Side-chain changes in a minibinder against a periplasmic heavy metal sensor

A lone tryptophan, set among methionines, phenylalanines and lysines, distinguishes the largely helical site studied here on a periplasmic heavy metal sensor from an Acidobacteriota bacterium.

Target sequence: MKSFRFRLLIAGLAVLMGTVAGHSQTAEDAPPPPPMHGHHMGMGMGMGGHMAFLAKQLNLTDDQKSQMKAVWQKESPTMKPLFQQQRLIDQQLRQYVEGSFDQDKVQALANQKAQIQAQMTVAETRIHNQMYQLLTPDQQGQLKQIEAKHEARMQQHMNQQPAPPPEQ

The starting design was a three-helix minibinder of 80 residues: SDDDEERELFFQQMLIAVKELLSLYDELQEERKKKGEDDKEINEMLDDVEDMFEMFFDMMKENGLDFDDLMEMFDLFLDN

Predicted starting complex, target first:
């Protein structure tokens, strides 16, 4: 029990240190960003590893694992250019943060990024649908239960944040 | 370029951390079998590891990893 808690503490520090390195902030001064902050939460952009981790609980056959890997590989020609384009746009946007702001050029980059993100959302939804279709009905039922439990924990995590904004 | 080297170093550090979390998760599941499925302390630690994986993937996406890196991470989970 003490060994597990110590290892969990060390793993938590590694995650926090990775966040600070990416944002140029000290760990003591900044809470980690909520995992749900982002445009892809409901469609599973942040779910790639979460889905694979949940798959450990579904007793996947070797054939199911091979087919799931093939689903990801099939989308690689679509997804790789999209990831690359998004990175280049973010690099260009950073130049307008650090230099002179240009409303028209920033707007054009934002529109391009939105188009890229829409294409990513379509491809990710296709990946998740194809992975879901590889599951048996019993495994699909188990996955729904796991996702419901995860959603409940995420709601509890949000309630531990500063008070939510007033209702409209 | 220097940006590519920084991204590769970050990815390798994330792989080490993910492997440790996967090992911890497996050992906690074995301990749950010994202590019973209703052990509150072990279930809370398993939930914490799951939440860390989600935060971990969000951090990797935000720090410019590409689709190949995410595929390698996906393969790691399926193979363990």
């Amino acid at each position: 029990m003490k060994s597990f808690r110590f290892r969990l503490l060390i793993a938590g520090l590694a995650v926090l240190m990775g966040t600070v390195a990416g944002h140029s902030q000290t760990a003591e001064d900044a809470p980690p960003p909520p995992p749900m902050h982002g445009h892809h939460m409901g469609m599973g952009m942040g779910m790639g590893g979460h889905m694979a981790f949940l798959a450990k609980q579904l007793n996947l056959t070797d054939d199911q694992k091979s087919q799931m890997k093939a689903v990801w590989q099939k989308e690689s020609p679509t997804m790789k250019p999209l990831f690359q384009q998004q990175r280049l746009i973010d690099q260009q946007l950073r130049q307008y943060v650090e230099g002179s702001f240009d409303q028209d050029k920033v707007q054009a980059l934002a529109n391009q990024k939105a188009q890229i993100q829409a294409q990513m959302t379509v491809a990710e939804t296709r990946i998740h649908n194809q992975m879901y279709q590889l599951l048996t009905p019993d495994q699909q039922g188990q996955l729904k239960q796991i996702e419901a439990k995860h959603e409940a924990r995420m709601q509890q995590h949000m309630n531990q944040q500063p008070a939510p904004p007033p209702e409209q | 370029s220097d940006d590519d080297e920084e991204r590769e170093l970050f990815f390798q550090q994330m792989l080490i951390a993910v492997k440790e979390l996967l090992s911890l998760y497996d050992e906690l599941q074995e301990e749950r079998k010994k202590k019973g499925e209703d052990d509150k302390e072990i279930n809370e630690m398993l939930d914490d590891v799951e939440d860390m994986f989600e935060m971990f993937f969000d951090m990797m996406k935000e720090n410019g990893l590409d689709f190949d890196d995410l595929m390698e991470m996906f393969d790691l989970f399926l193979d363990n």

All structures were computed, and every judgement of binding was a prediction drawn from a modelled interface, not a measurement. Each mutant was made from and compared with the current lead, initially the starting design. Because changes came in threes, explanations involving any one of them remained inferences.

1. The predicted effect of F11M, E54F and M71D was reduced target engagement. Phe54 kept a contact with target His150 and added His50, while position 11 stayed off the interface. In helix 3, Met71 had rested against target Trp72 and Gln73, whereas Asp71 offered only a hydrogen bond to Trp72. Placing a charge beside that ring may have outweighed any gain.

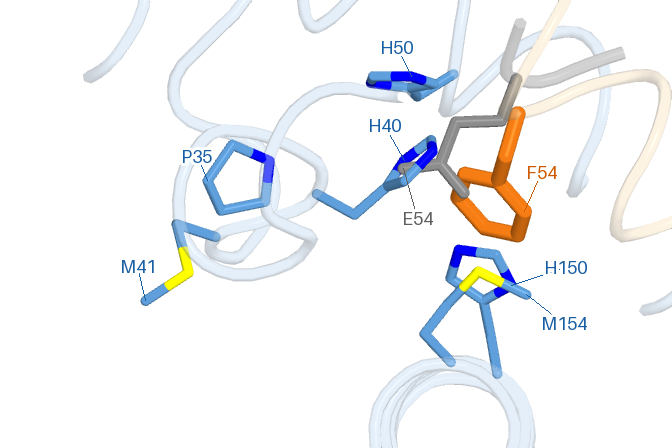
E54F, with the old side chain in gray, the new in orange, and target residues including His50 and His150 in blue. The close-ups each come from a single predicted structure, whose polar contacts are dashed; a bond that most other predictions lack is treated as absent in the text.

2. For F10L, M59L and E62A, the computed verdict was an improved binder. Leu10 in helix 1 reached target Gly18, where Phe10 had made no steady contact. In helix 2, Leu59 kept only Thr19 of methionine's target partners Val15, Gly18 and Thr19, and Ala62 gave up a glancing contact with target Pro33. Leucine may have fitted the flat surface at the glycine, though the contacts explained little. All three changes were carried forward.

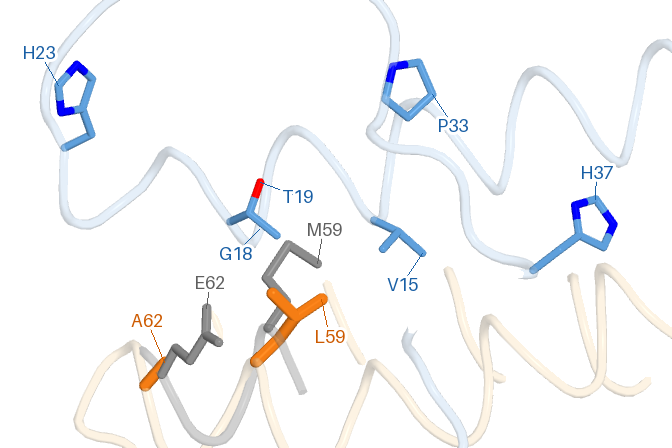
M59L and E62A with target Val15, Gly18, Thr19 and Pro33.

3. As modelled, D48I, E50T and N63H would make binding weaker. In helix 2, Ile48 still met target Leu8 but could not reproduce aspartate's hydrogen bond to His37. Thr50 added target His150 and His63 reached target Gly22, apparently too little to offset that bond and the lost contact between binder Lys61 and target Phe83.

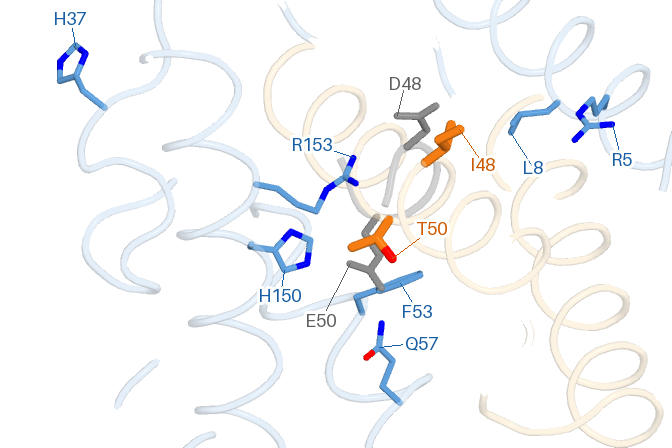
E50T and D48I with target Leu8, His37, Phe53 and His150.

4. F57I, D58T and F67V were predicted to be highly detrimental, and no reliable complex emerged. Phe57 had lain against target Met45, Gly48 and Trp72, and Asp58 had hydrogen-bonded to that methionine's backbone. Phe67 in helix 3 had spanned target Trp72, Ser76, Met79, Lys80 and Phe83. Short, branched side chains probably could not cover the same surface as the two rings.

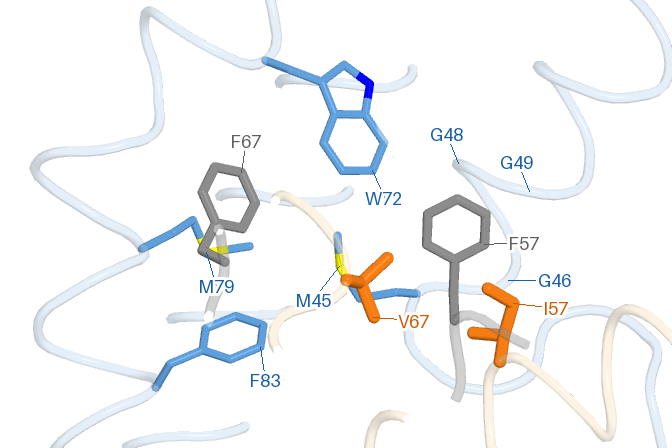
F67V and F57I laid onto the earlier design's pose, with target Met45, Trp72, Met79 and Phe83.

5. With Y25I, D26Y and M71P, predicted engagement fell sharply, and the binder could not be placed with confidence. The changes removed a helix 1 tyrosine that had touched target Phe53 and Lys56 and hydrogen-bonded to Gln57, along with the salt bridge from binder Asp26 to target Lys56. Proline, lacking a backbone amide hydrogen, may also have distorted helix 3.

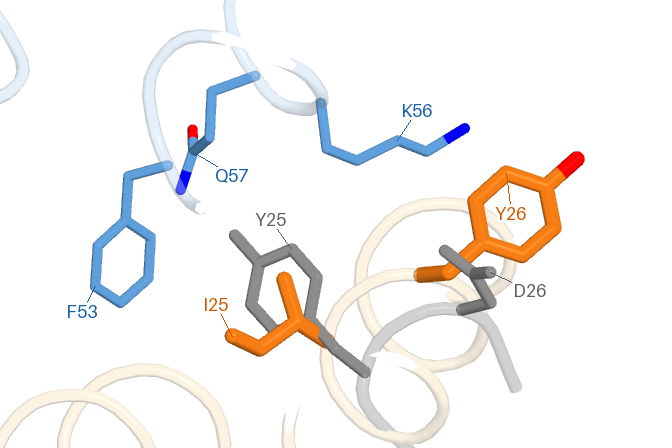
Y25I and D26Y with target Phe53, Lys56 and Gln57.

6. The mutant carrying E41Y, D47Q and D75L was computed to be a severely impaired binder. Glu41 and Asp47 in helix 2 had formed salt bridges with target Arg5 and Arg153, respectively. Tyr41 merely brushed the target, Gln47 lay against target Met154, and Leu75 stayed on target Lys69. Binder Asp51 also lost its bridge to target Arg153, pointing to lost charge pairing as the likely cause.

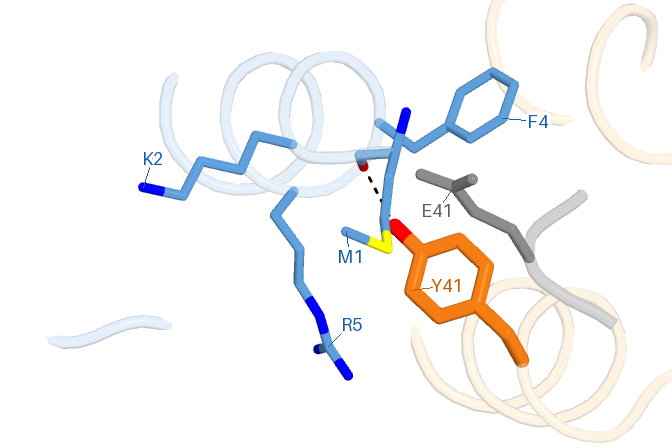
E41Y with target Met1, Lys2, Phe4 and Arg5.

7. On this prediction, L10M, M45I and E54D would weaken binding. Asp54 turned glutamate's marginal contacts with target His50 and His150 into hydrogen bonds, and Ile45 retained target Phe4 and Arg5. However, Met10 only grazed target Gly18, and contacts with target Ser76, Lys80 and Phe83 were lost elsewhere. The new bonds perhaps failed to repay the looser packing.

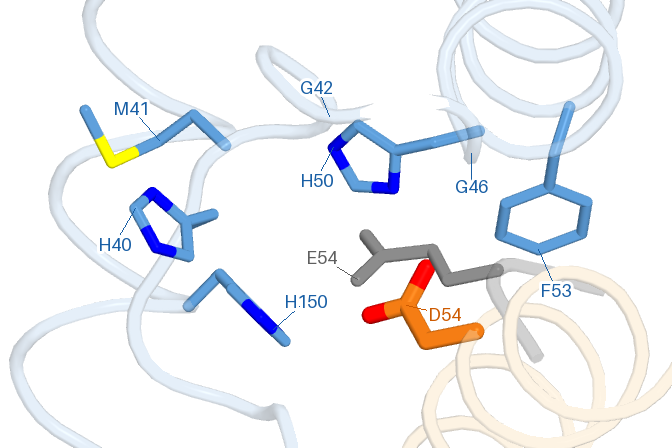
E54D with target His40, His50, Phe53 and His150.

8. Y25V, M71I and F74M were expected to be very harmful to binding. Phe74 in helix 3 had nestled among target Met68, Trp72 and Met131; in a shifted pose, Met74 met Gly48 and Trp72 instead. Val25 lacked the hydrogen bond to target Gln57, and Ile71 touched only target Gln73. Removing two aromatic side chains plausibly unseated the binder.

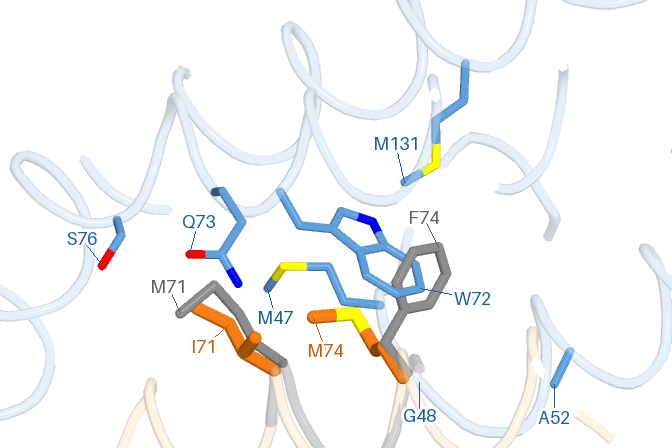
F74M and M71I with target Gly48, Trp72, Gln73 and Met131.

9. S23E, D26Q and F67S greatly reduced predicted engagement, leaving no dependable bound arrangement. Ser23 had hydrogen-bonded to target Arg7, and Asp26 had paired with target Lys56 through a charge that glutamine lacked. Small, polar Ser67 was unlikely to cover the hydrophobic surface between target Trp72 and Phe83.

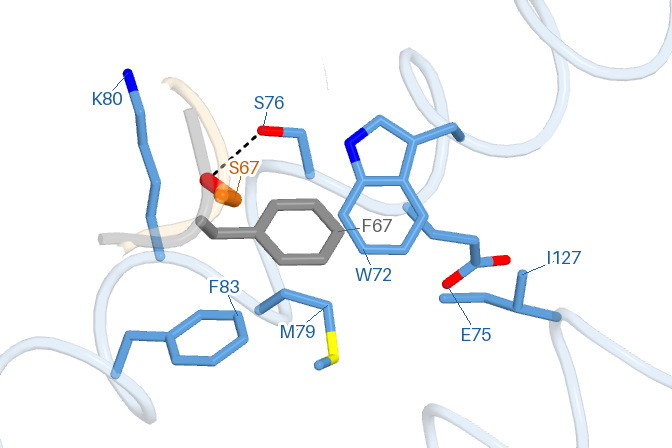
F67S with target Trp72, Ser76, Met79 and Phe83.

10. For R7F, L21I and F57L, the modelled verdict was a much poorer binder. Phe7 removed a like-charge approach to target Arg87 but found no steady partner. Leu57 scarcely reached target Gly49, losing the ring's contacts with Met45, Gly48 and Trp72. The binder moved, Ile21 met target Leu13 in place of Ala11, and Glu41 lost its bridge to target Arg5. As in mutant 4, an aliphatic residue seemed a poor substitute for Phe57.

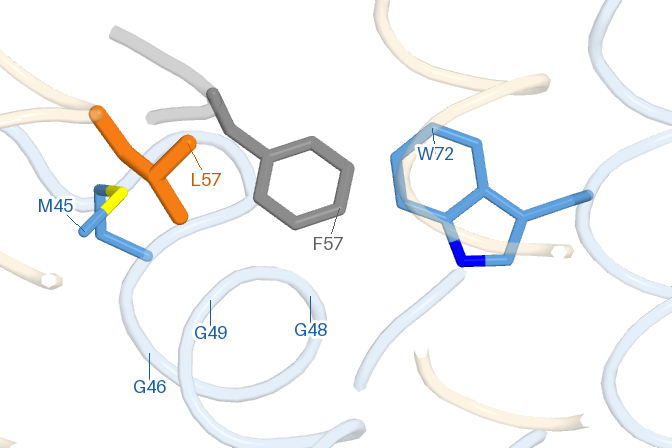
F57L with target Met45, Gly48, Gly49 and Trp72.

11. According to the model, D26S, E31F and F74W would make binding weaker. Ser26 replaced the salt bridge to target Lys56 with a hydrogen bond, while Phe31 touched target Met1 as well as Phe4. Trp74 kept target Trp72 but exchanged Met68 and Met131 for Met47, suggesting that the larger ring did not fit where phenylalanine had.

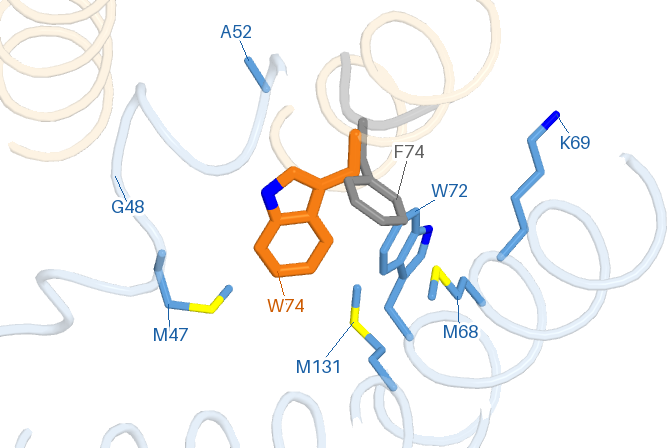
F74W with target Met47, Met68, Trp72 and Met131.

12. D3P, D47N and E54F were predicted to benefit binding. Where Glu54 had only skimmed the surface, Phe54 settled against target His50, Ile146, Glu147 and His150. Asn47 held target Arg153 through a hydrogen bond instead of a salt bridge, and Pro3 made no steady contact. The added ring packing was the likeliest source of the gain, which cast further suspicion on M71D in mutant 1. This mutant became the current lead.

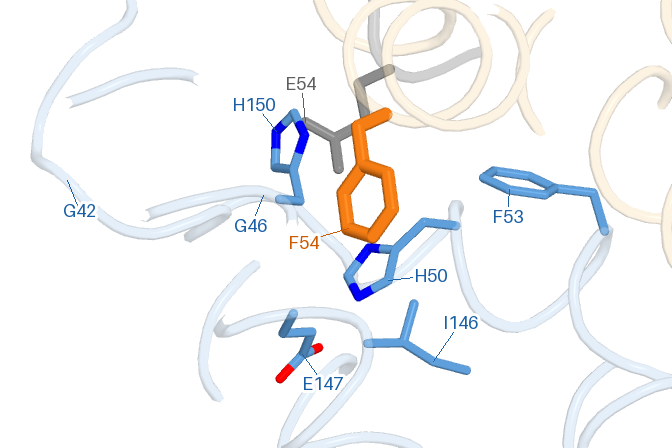
E54F with target His50, Ile146, Glu147 and His150.

13. The predicted effect of M71I, F77V and L78M was improved engagement. Along helix 3, Ile71 kept target Trp72 and Gln73 but released Ser76, Val77 retained target Ala52 and Phe53, and Met78 retained target Ala52, Lys65, Met68 and Lys69. Binder Phe54 and Phe74 gained target Met45 and Lys69, respectively. The helix may have seated more closely, although such similar contacts left the reason uncertain. These changes were also kept.

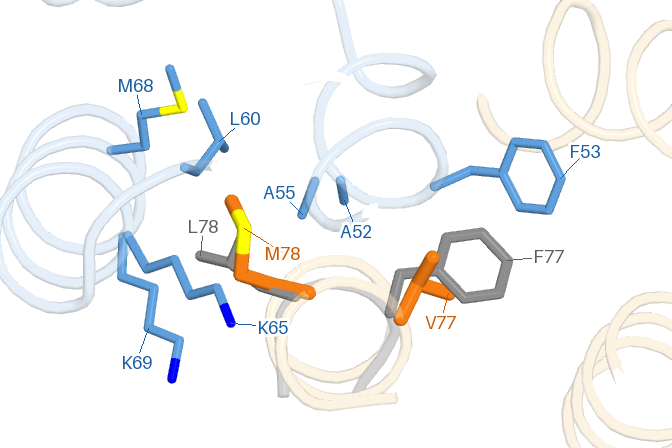
L78M and F77V with target Ala52, Phe53, Lys65, Met68 and Lys69.

14. The E20L, D58Y and F67L mutant was computed to be a greatly impaired binder. In a displaced pose, Leu20 met target Leu13 without glutamate's bridge to Arg7, and Tyr58 found target Pro33 and Pro34. Leu67 kept some of phenylalanine's partners but lost target Met47, Glu75, Lys80 and Ile127. Hydrophobicity alone appeared insufficient there.

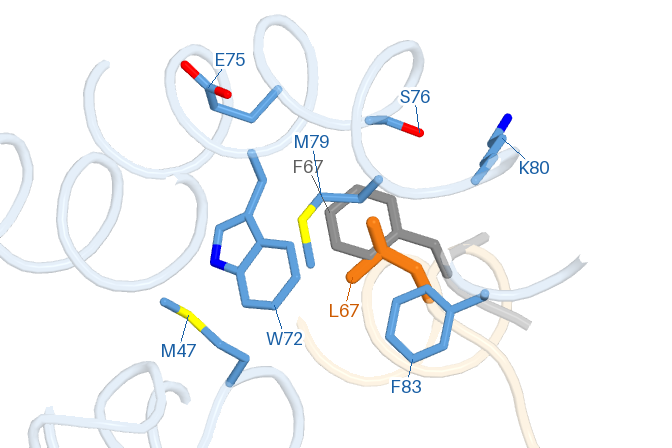
F67L with target Met47, Trp72, Met79 and Phe83.

15. As predicted, L24N, E50L and D58V would make binding far weaker, with no credible placement on the target. Leu24 in helix 1 had covered target Phe4, Arg7 and Leu8, a largely nonpolar patch ill suited to asparagine. Leu50 could not preserve glutamate's salt bridge to target Arg153. Either loss might have been responsible, whereas Asp58 had held no steady contact in the current lead.

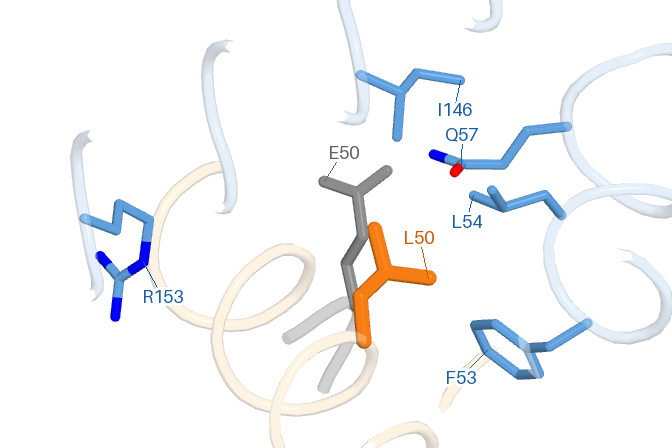
E50L with target Phe53, Gln57 and Arg153.

16. N47D, M52L and F67Q were expected to be strongly detrimental. Asp47 formed salt bridges with target Lys149 and Arg153, but Leu52 lost target Leu8, and Gln67 retained only target Trp72 and Ser76. Binder Phe57 also left the tryptophan. Added charge pairing apparently could not compensate for the lost hydrophobic packing.

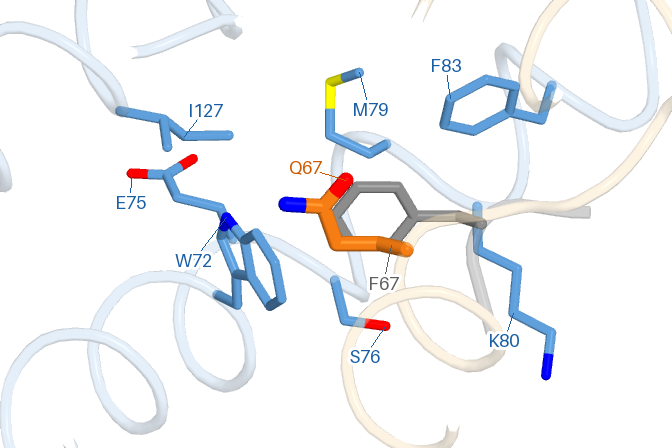
F67Q with target Trp72, Ser76, Met79 and Phe83.

17. With R7L, F54N and F67I, computed engagement dropped steeply, and no trustworthy complex was obtained. Leu7 removed a positive charge near target Arg87, but the other changes took away the rings facing the target's His50 and His150 patch and its Trp72 to Phe83 surface. Losing both probably overwhelmed any electrostatic relief.

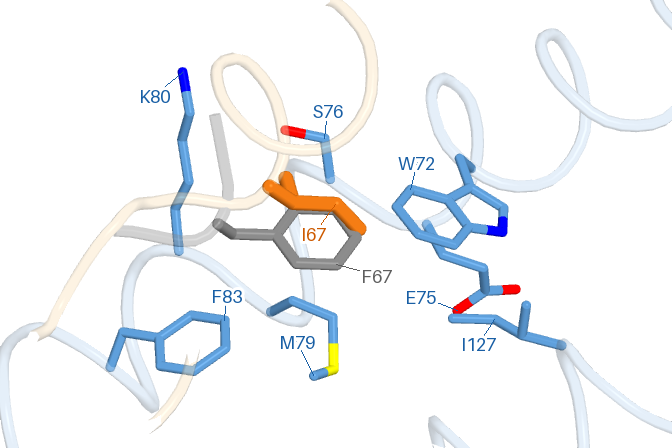
F67I with target Trp72, Met79, Phe83 and Ile127.

18. For E31Y, F54Y and F67Q, the predicted verdict was a much weaker binder. Tyr31 added target Met1, and Tyr54 kept both target histidines and hydrogen-bonded to Glu147, while losing Met45 and Ile146. Gln67 touched only target Met79 and Phe83, again covering a fraction of phenylalanine's surface, which made it the most plausible cause.

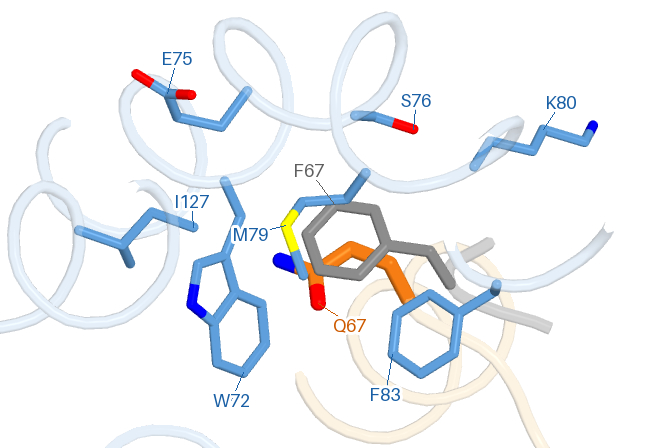
F67Q with target Trp72, Met79, Lys80 and Phe83.

The best design overall was mutant 13, which combined F10L, M59L, E62A, D3P, D47N, E54F, M71I, F77V and L78M. It was predicted to bind far better than the starting design, with a confidently modelled interface.

Final sequence: SDPDEERELLFQQMLIAVKELLSLYDELQEERKKKGEDDKEINEMLNDVEDMFFMFFDLMKANGLDFDDLIEMFDLVMDN

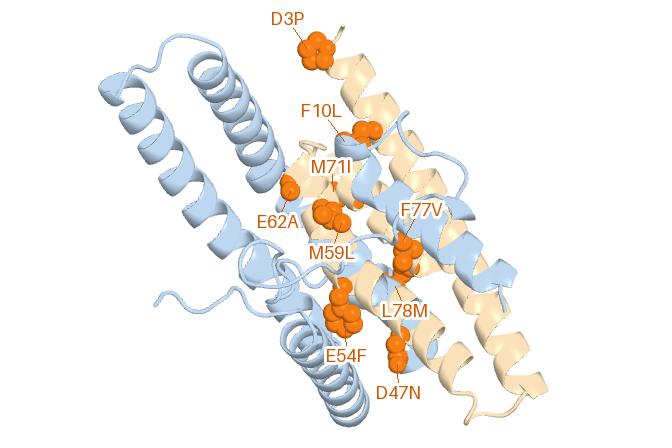
The final complex, with the target in pale blue, the binder in pale orange, and side chains differing from the start as orange spheres.

The predictions favored a binder that presented phenylalanines to the target's hydrophobic surfaces: Phe67 between target Trp72 and Phe83, Phe74 among target Met68, Trp72 and Met131, Phe57 beside target Gly49 and Trp72, and Phe54 against target His50, Ile146 and His150. No change was tested alone, but the case was strongest for Phe67, since every mutant replacing it fared far worse. Nonaromatic hydrophobic side chains served at binder positions 71, 77 and 78.

Around this core, the favored designs kept Leu24 on target Phe4 and Leu8, and Tyr25 on target Phe53 and Gln57. Acidic residues at binder positions 20, 26, 41 and 50 paired with target Arg7, Lys56, Arg5 and Arg153, respectively. The predictions argued against shrinking the core rings or making them polar, enlarging Phe74 to tryptophan, placing aspartate or proline at position 71, and stripping away the acidic rim.